The only tryptophan in the targeted patch lies on a helix, in company with other nonpolar side chains. It belongs to a carboxymuconolactone decarboxylase family protein from Actinomycetes, and the binder is a nanobody, a single antibody domain that makes contact mainly through three loops, CDR1 to CDR3. Nothing here was measured at the bench: the structures, and the effects described for each change, are all predictions from a computed model.

Target sequence: MEPVRRDLPHGSRPLRGGTAQVSRTTVLDREVGQALSALSATAKRGLGDPGLAELVVIRASQLNHCAFCLDMHLALARRHGVSERQLDLLAAWEEAGDGVFDERERAALALTEAVTILTDGFVPAEVYSAAAKHFDEPRLAHLIALIVAINNWNRVMVARRIPPGGHTP

Starting nanobody sequence: EVQLVESGGGLVQPGGSLRLSCAASGYTGSIVYMGWYRQAPGKGREFVAAINIDGNTYYADSVKGRFTISRDNSKNTVYLQMNSLRAEDTAVYYCAARTEERLYYAYWGQGTQVTVSS

Structure prediction before any mutation:
Amino acid sequence: MEPVRRDLPHGSRPLRGGTAQVSRTTVLDREVGQALSALSATAKRGLGDPGLAELVVIRASQLNHCAFCLDMHLALARRHGVSERQLDLLAAWEEAGDGVFDERERAALALTEAVTILTDGFVPAEVYSAAAKHFDEPRLAHLIALIVAINNWNRVMVARRIPPGGHTP
Amino acid sequence: EVQLVESGGGLVQPGGSLRLSCAASGYTGSIVYMGWYRQAPGKGREFVAAINIDGNTYYADSVKGRFTISRDNSKNTVYLQMNSLRAEDTAVYYCAARTEERLYYAYWGQGTQVTVSS
């Protein structure tokens, strides 16, 4: 049975965002920022595939609705040669088929969803096994670390209400 | 480490114009975003404008239509053309940049003063 897709609330629900008048522009602690950045960099290097890394990062950012991360990583994905067709169809990657995302990419994207929406299946064995088929042990560990890293940044940026293109220290 | 040097600040009358420049050096990766932030006395730093590696631009609502961000052909220098300046634009203007290796935690320049007074 497929995990239930999370639908956005319709119509009457206000946008998520704490108290409307409170500033969230406090400076990110330097040591915290450095630690989070180091995790991201280590995971990307260990995965060794910059284009795939951007697909993973963008998909997680779509699931968490992080506009800051989406805007930034779409720009990076183009620099790393990810096609516009893949970027346009990424939100529907499962339906897009093998002609758009190959089996290795699809395995990584499935794992991205499972780790991001953790309690919606607790990373099903089938999803993990498909990823293990396409990624050797060290690369799979770094793929998981990459998914964790982007989820951390999604949460930091959303909690601080950082808009696309902006960033206040 | 990336180093950012701002220039072009000064004193200007209301309605006047200034052009700020920010030059980046000392890096081996790609700069993904460069932009401008400002800080008035007693206030926090606020976003003004940014340009990303693809050339997309971003503006705070308070400056839209008056300020224009651009970059040179090398993509190592960005400019902020500030037109129709108002007293409330008075601030120290800081350049900020994010690199591919440090996407979420910006490098900052030392700032350049802009003063708009009659």

Residues are numbered sequentially along each chain. The tryptophan is W153. The helical part of the site also offers nonpolar F68, M72, L76, I150 and M157, along with charged R30, K44, R45, D71 and R79. A loop running from G165 to P169 completes the surface. Each candidate below was built on the best design so far and compared with it.

**Trial 1: Y104->S**

The first candidate carried one change in CDR3, Y104->S, and its predicted affinity fell sharply. In the starting design, Y104 packed against the target's F68, M72, W153 and M157 and hydrogen-bonded to H73. With serine, the model could not place the binder with confidence, so there are no new contacts to read. Serine is small and has no aromatic ring, which probably leaves this nonpolar ground uncovered. The starting design was retained.

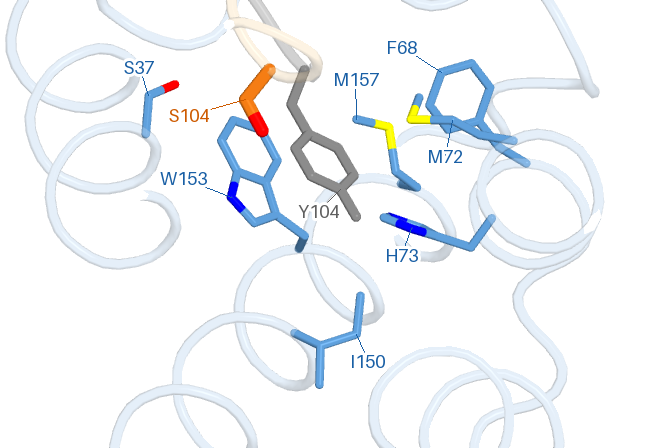
Close-up of Y104->S, with the old side chain in gray, the new one in orange and target residues including F68, M72, H73, W153 and M157 in blue. Throughout, dashed lines are the polar contacts of just the one model drawn; the text counts only contacts that most of the models share.

**Trial 2: L103->P**

Next door in CDR3, the change L103->P came out ahead in the prediction, and this candidate became the best design so far. L103 had rested on the target's M72 and L76; P103 kept only M72. Elsewhere, the binder's D54 lost its contact with A75. The contacts therefore shrank while the ranking improved, and they do not explain the gain.

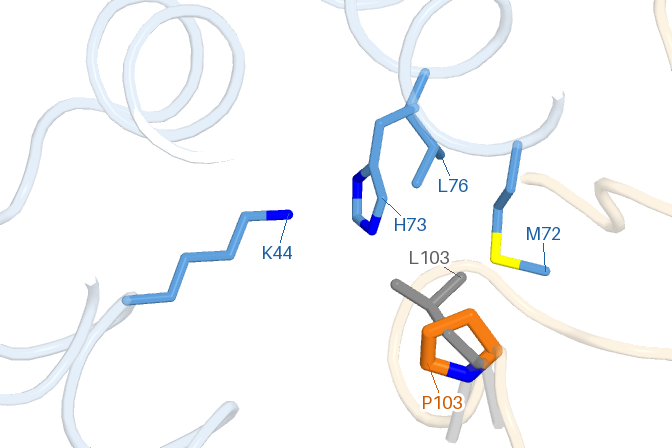
Close-up of L103->P near target residues K44, M72, H73 and L76.

**Trial 3: V32->R and Y104->W**

This candidate paired V32->R in CDR1 with Y104->W in CDR3, and it ranked far lower. Beforehand, V32 packed on the target's L76, while Y104 covered F68, C69, M72, W153 and M157 and hydrogen-bonded to H73. No reliable placement came back from the model. Arginine puts a charge where a nonpolar side chain had met L76, and tryptophan is bulkier than tyrosine; either could be to blame, and the pair cannot be separated. The L103->P design stayed in front.

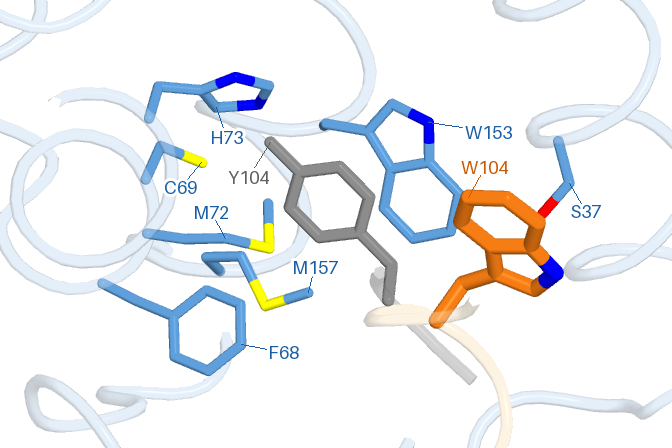
Close-up of Y104->W near target residues F68, C69, M72, H73, W153 and M157.

**Trial 4: Y104->R and Y105->D**

Two neighboring CDR3 tyrosines were replaced together, Y104->R and Y105->D, and predicted binding was much weaker. Y104 had the broad nonpolar contacts and the H73 hydrogen bond already described, whereas Y105 only grazed the target's L28 and R30. The candidate's position could not be modelled confidently. A charged arginine is likely a poor substitute for an aromatic ring against F68, W153 and M157, though the share owed to D105 is unknown. The best design so far did not change.

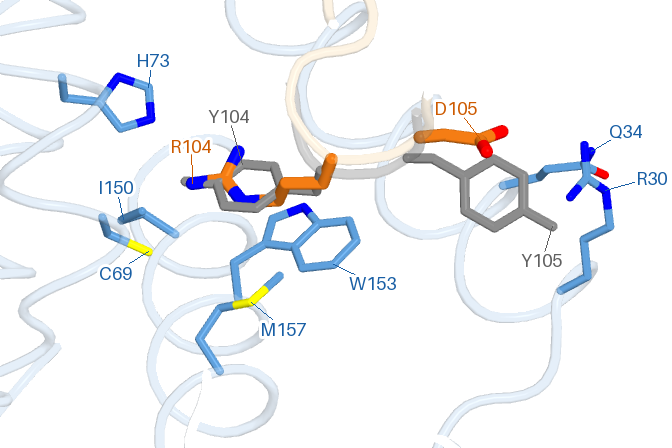
Close-up of Y104->R and Y105->D near target residues R30, Q34, C69, H73, I150, W153 and M157.

**Trial 5: D54->L**

In CDR2, D54->L left predicted affinity essentially unchanged. D54 had formed a salt bridge with the target's R78. L54 gave that up and packed against A75 and R78 instead. The new nonpolar contact may have offset the lost charge pairing. With no advantage to show, the candidate was not carried forward.

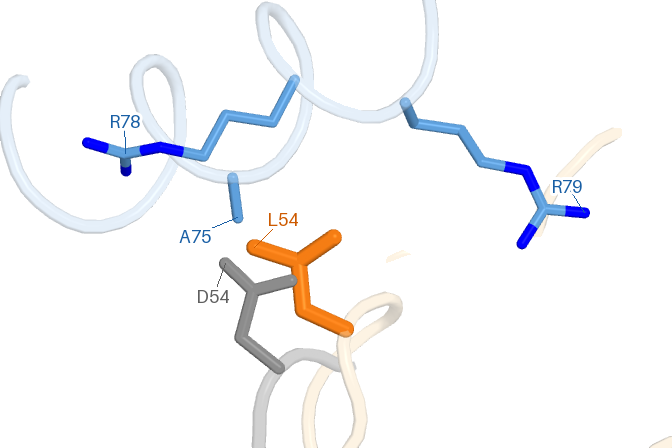
Close-up of D54->L near target residues A75, R78 and R79.

**Trial 6: D54->Q and Y104->Q**

Here glutamine went in at two positions, D54->Q in CDR2 and Y104->Q in CDR3, and the candidate fell far behind. The exchange put at risk the D54 salt bridge with R78 and the Y104 contacts with F68, C69, M72, W153, M157 and H73, and the model gave no trustworthy arrangement in their place. Since D54->L had cost nothing, suspicion leans toward position 104, where glutamine is polar and lacks a ring. That remains an inference, because the two were changed together. The earlier design was kept.

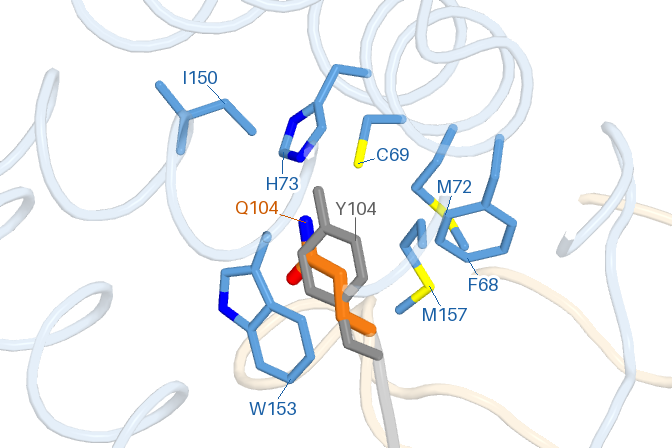
Close-up of Y104->Q near target residues F68, C69, M72, H73, I150, W153 and M157.

**Trial 7: S30->K, D54->K, E100->W and P103->L**

Four changes were made at once, S30->K in CDR1, D54->K in CDR2, and E100->W and P103->L in CDR3, and predicted affinity dropped steeply. Before them, S30 lightly touched R79, D54 paired with R78, P103 packed on M72, and E100 formed a salt bridge with K44, packed on L76 and H80, and hydrogen-bonded to H80. No confident complex was produced. Two added lysines and a lost glutamate plausibly suit a surface bearing K44, R78 and R79 badly, but no single change can be held responsible. The best design so far stood.

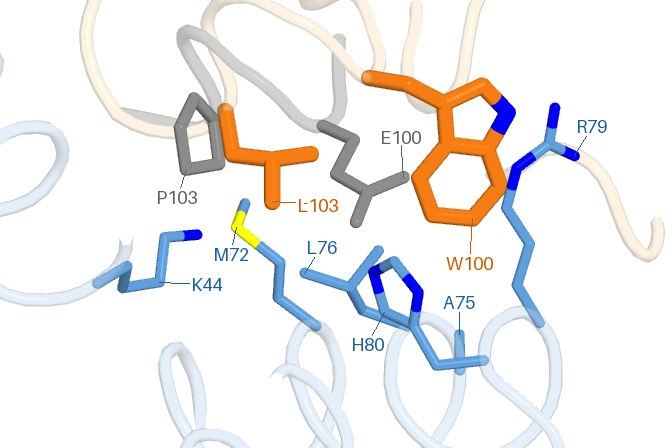
Close-up of E100->W and P103->L near target residues K44, M72, A75, L76, R79 and H80.

**Trial 8: N52->R, I53->L, R102->N and P103->V**

This candidate combined N52->R and I53->L in CDR2 with R102->N and P103->V in CDR3. It ranked higher and became the best design so far. R52 gained a salt bridge with the target's D71 and packed on A75, both of which N52 had only brushed. L53 packed on R79, V103 reached L76 as well as M72, and N102 still just touched S37. There were losses too: Y33 gave up its hydrogen bond to D71, and Y37 its bond to the backbone of H167. The opposite charges of R52 and D71 offer a likely reason for the gain, although the four changes were never separated.

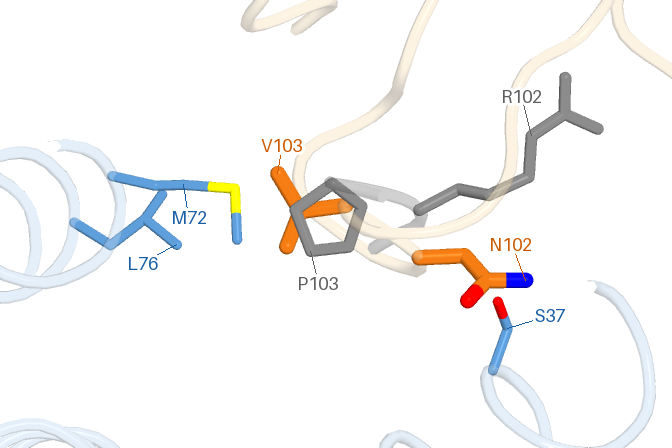
Close-up of P103->V and R102->N near target residues S37, M72 and L76.

**Trial 9: A50->S, Y58->F, N102->P and Y105->P**

With A50->S and Y58->F in CDR2 and N102->P and Y105->P in CDR3, predicted binding was far weaker, and the modelled binder shifted on the target. S50 gained a hydrogen bond to the backbone of G165, and P102 packed on W153. F58 kept G165 but lost G166. Y105 had packed on and hydrogen-bonded to Q34, with a backbone hydrogen bond to S37; P105 merely touched V27. Proline has neither tyrosine's ring nor its hydroxyl, which may have contributed, but the four effects are entangled. The Trial 8 design remained the reference.

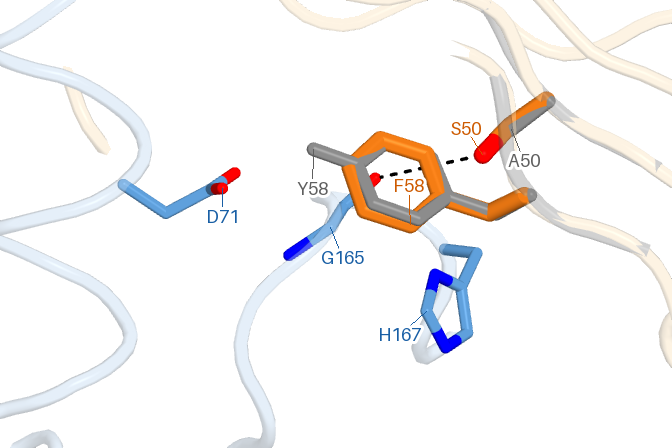
Close-up of Y58->F and A50->S near target residues D71, G165 and H167, with the old binder laid onto the new pose.

**Trial 10: S30->Q and Y104->G**

The pair S30->Q in CDR1 and Y104->G in CDR3 came out behind in the prediction, again with a shifted binder. Q30 kept the hydrogen bond to R79 and packed on L76 and R79. Y104 had packed on C69, M72, H73, W153 and P169 and hydrogen-bonded to H73; G104 offered only a backbone hydrogen bond to R160. Glycine has no side chain to cover the nonpolar patch, a probable part of the decline. The reference design was unchanged.

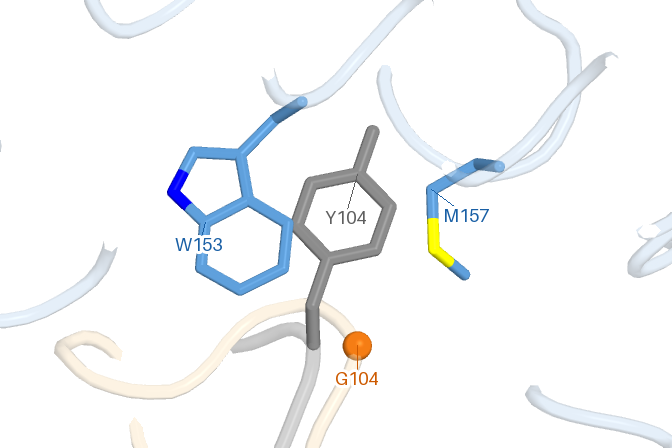
Close-up of Y104->G near target residues W153 and M157, with the old binder laid onto the new pose.

**Trial 11: Y105->Q and A106->L**

Two adjacent CDR3 changes, Y105->Q and A106->L, raised predicted affinity, and the candidate became the best design so far. Q105 lost tyrosine's bonds to Q34 and S37 but packed on L28 and G33. L106 packed on P169, where A106 had met T168. Y33 now packed on and hydrogen-bonded to H167. Leucine's larger nonpolar side chain probably suits P169, though the contribution of Q105 was not isolated.

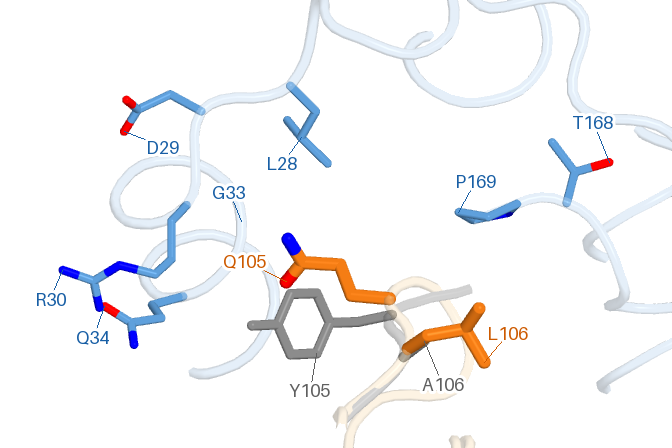
Close-up of Y105->Q and A106->L near target residues including L28, G33, Q34, T168 and P169, with the old binder laid onto the new pose.

**Trial 12: Y33->Q**

A lone CDR1 change, Y33->Q, made predicted binding much weaker. Y33 had packed on G166 and H167 and hydrogen-bonded to H167. Q33 turned to M72 and G165, with a hydrogen bond to the backbone of G165. Y37 also lost its contacts with H167, and R52 its bond to the backbone of G165. Glutamine can still hydrogen-bond but has no aromatic ring, which is probably what the loop misses. The Trial 11 design was retained.

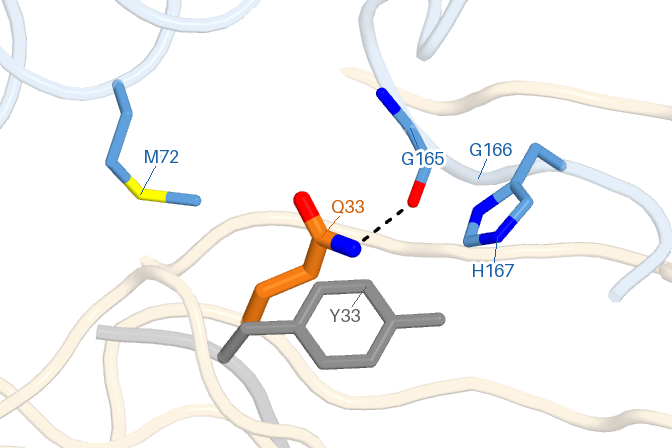
Close-up of Y33->Q near target residues M72, G165, G166 and H167.

**Trial 13: L53->F, E101->W, V103->T and Y104->F**

This candidate joined L53->F in CDR2 to E101->W, V103->T and Y104->F in CDR3, and it ranked far lower. F53 kept the contacts of L53 with A75, L76 and R79. T103 stayed on M72 and added a hydrogen bond to H73. W101 lost the salt bridge of E101 with R45 and its backbone hydrogen bond to S37, packing on A41 and K44 instead. F104 held the nonpolar patch but lost the hydrogen bond to H73. The missing charge at 101 and hydroxyl at 104 are plausible causes, not separable ones. The best design so far was kept.

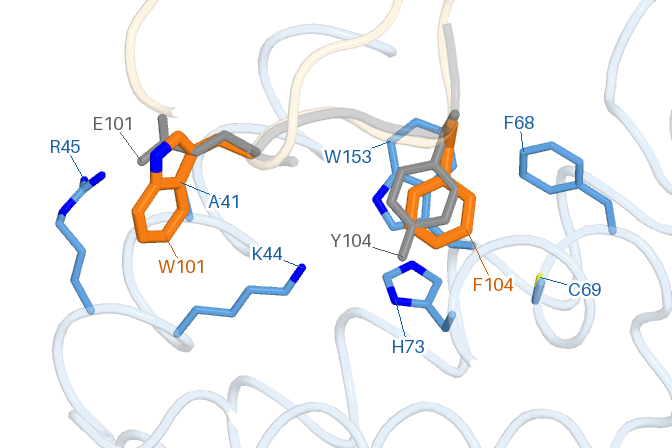
Close-up of Y104->F and E101->W near target residues A41, K44, R45, F68, C69, H73 and W153.

**Trial 14: A50->V**

The CDR2 change A50->V made no real difference to predicted affinity. Alanine and valine alike only skimmed the target's H167. R98 gained contact with M72 while Y58 lost H167. Both side chains are small and nonpolar, so a neutral result is unsurprising. The design without the change was carried on.

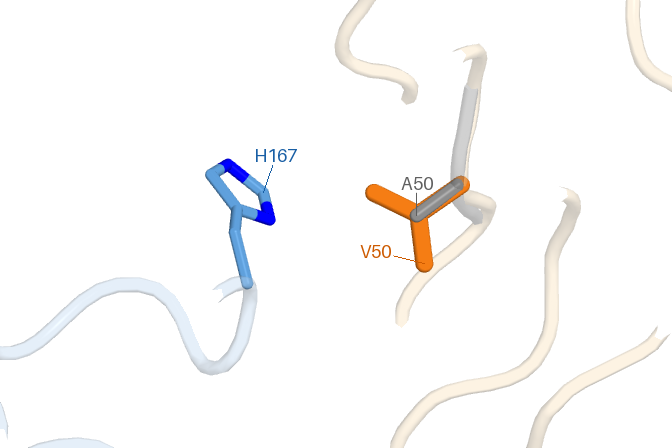
Close-up of A50->V near target residue H167.

**Trial 15: L53->I, R98->F, V103->L and L106->A**

Changing L53->I in CDR2 together with R98->F, V103->L and L106->A in CDR3 lowered predicted affinity. I53 kept R79 but lost A75 and L76. F98 still packed on G166 but could not replace arginine's hydrogen bonds to the backbones of G166 and T168. L103 added L76 to M72, while A106 slipped from P169 to a light touch on T168. The lost polar and nonpolar contacts probably both mattered, in unknown proportion. The Trial 11 design therefore stayed in front.

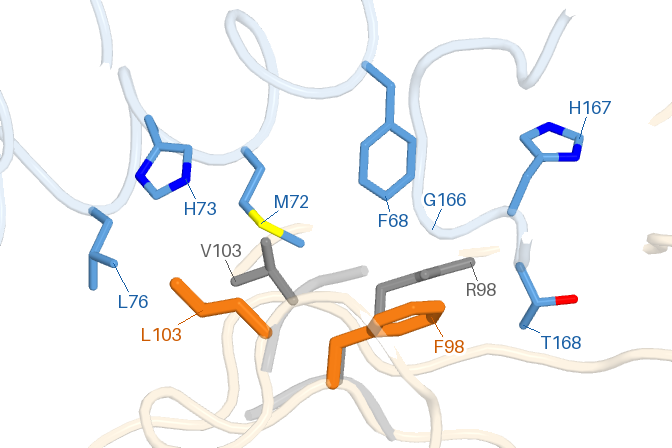
Close-up of R98->F and V103->L near target residues F68, M72, L76, G166, H167 and T168.

**The resulting design**

The Trial 11 candidate finished as the overall best, with predicted affinity far above that of the starting design. It differs from the start by N52->R, I53->L, R102->N, L103->V, Y105->Q and A106->L.

Final nanobody sequence: EVQLVESGGGLVQPGGSLRLSCAASGYTGSIVYMGWYRQAPGKGREFVAAIRLDGNTYYADSVKGRFTISRDNSKNTVYLQMNSLRAEDTAVYYCAARTEENVYQLYWGQGTQVTVSS

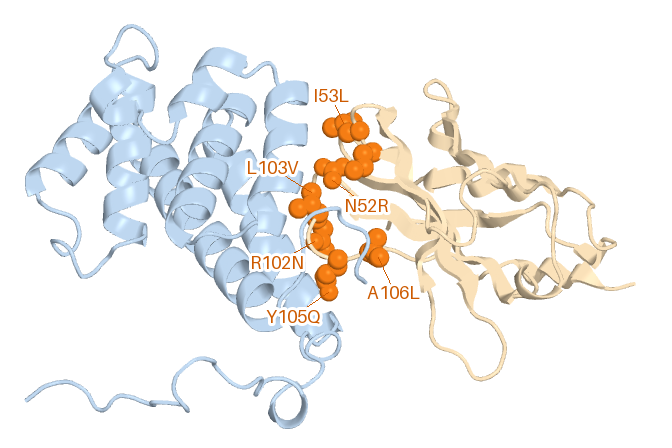
The whole final complex, with the target in pale blue, the binder in pale orange and the side chains that differ from the start as orange spheres.

**What this target wants from a binder**

The predictions favor a tyrosine at 104, set against C69, W153 and M157 and hydrogen-bonded to H73. Every replacement there ranked lower, though only serine was tested alone. They also favor tyrosine at 33, facing G166 and H167, where glutamine by itself did badly.

Charge should complement the target. Arginine at 52 can pair with D71, and glutamates at 100 and 101 can pair with K44 and R45; candidates that lost either glutamate fell behind, always alongside other changes. Arginine at 98 appears useful for its bonds to the loop backbone, with the same reservation.

Nonpolar side chains look suitable at 53, 103 and 106, where leucine, valine and leucine meet A75 and L76, M72, and P169. Proline also outranked leucine at 103 when tested alone. Positions 50 and 54 seem more forgiving, since A50->V and D54->L were each neutral. The main things to avoid are losing the ring at 33 or 104 and, more tentatively, adding positive charge near K44, R78 and R79.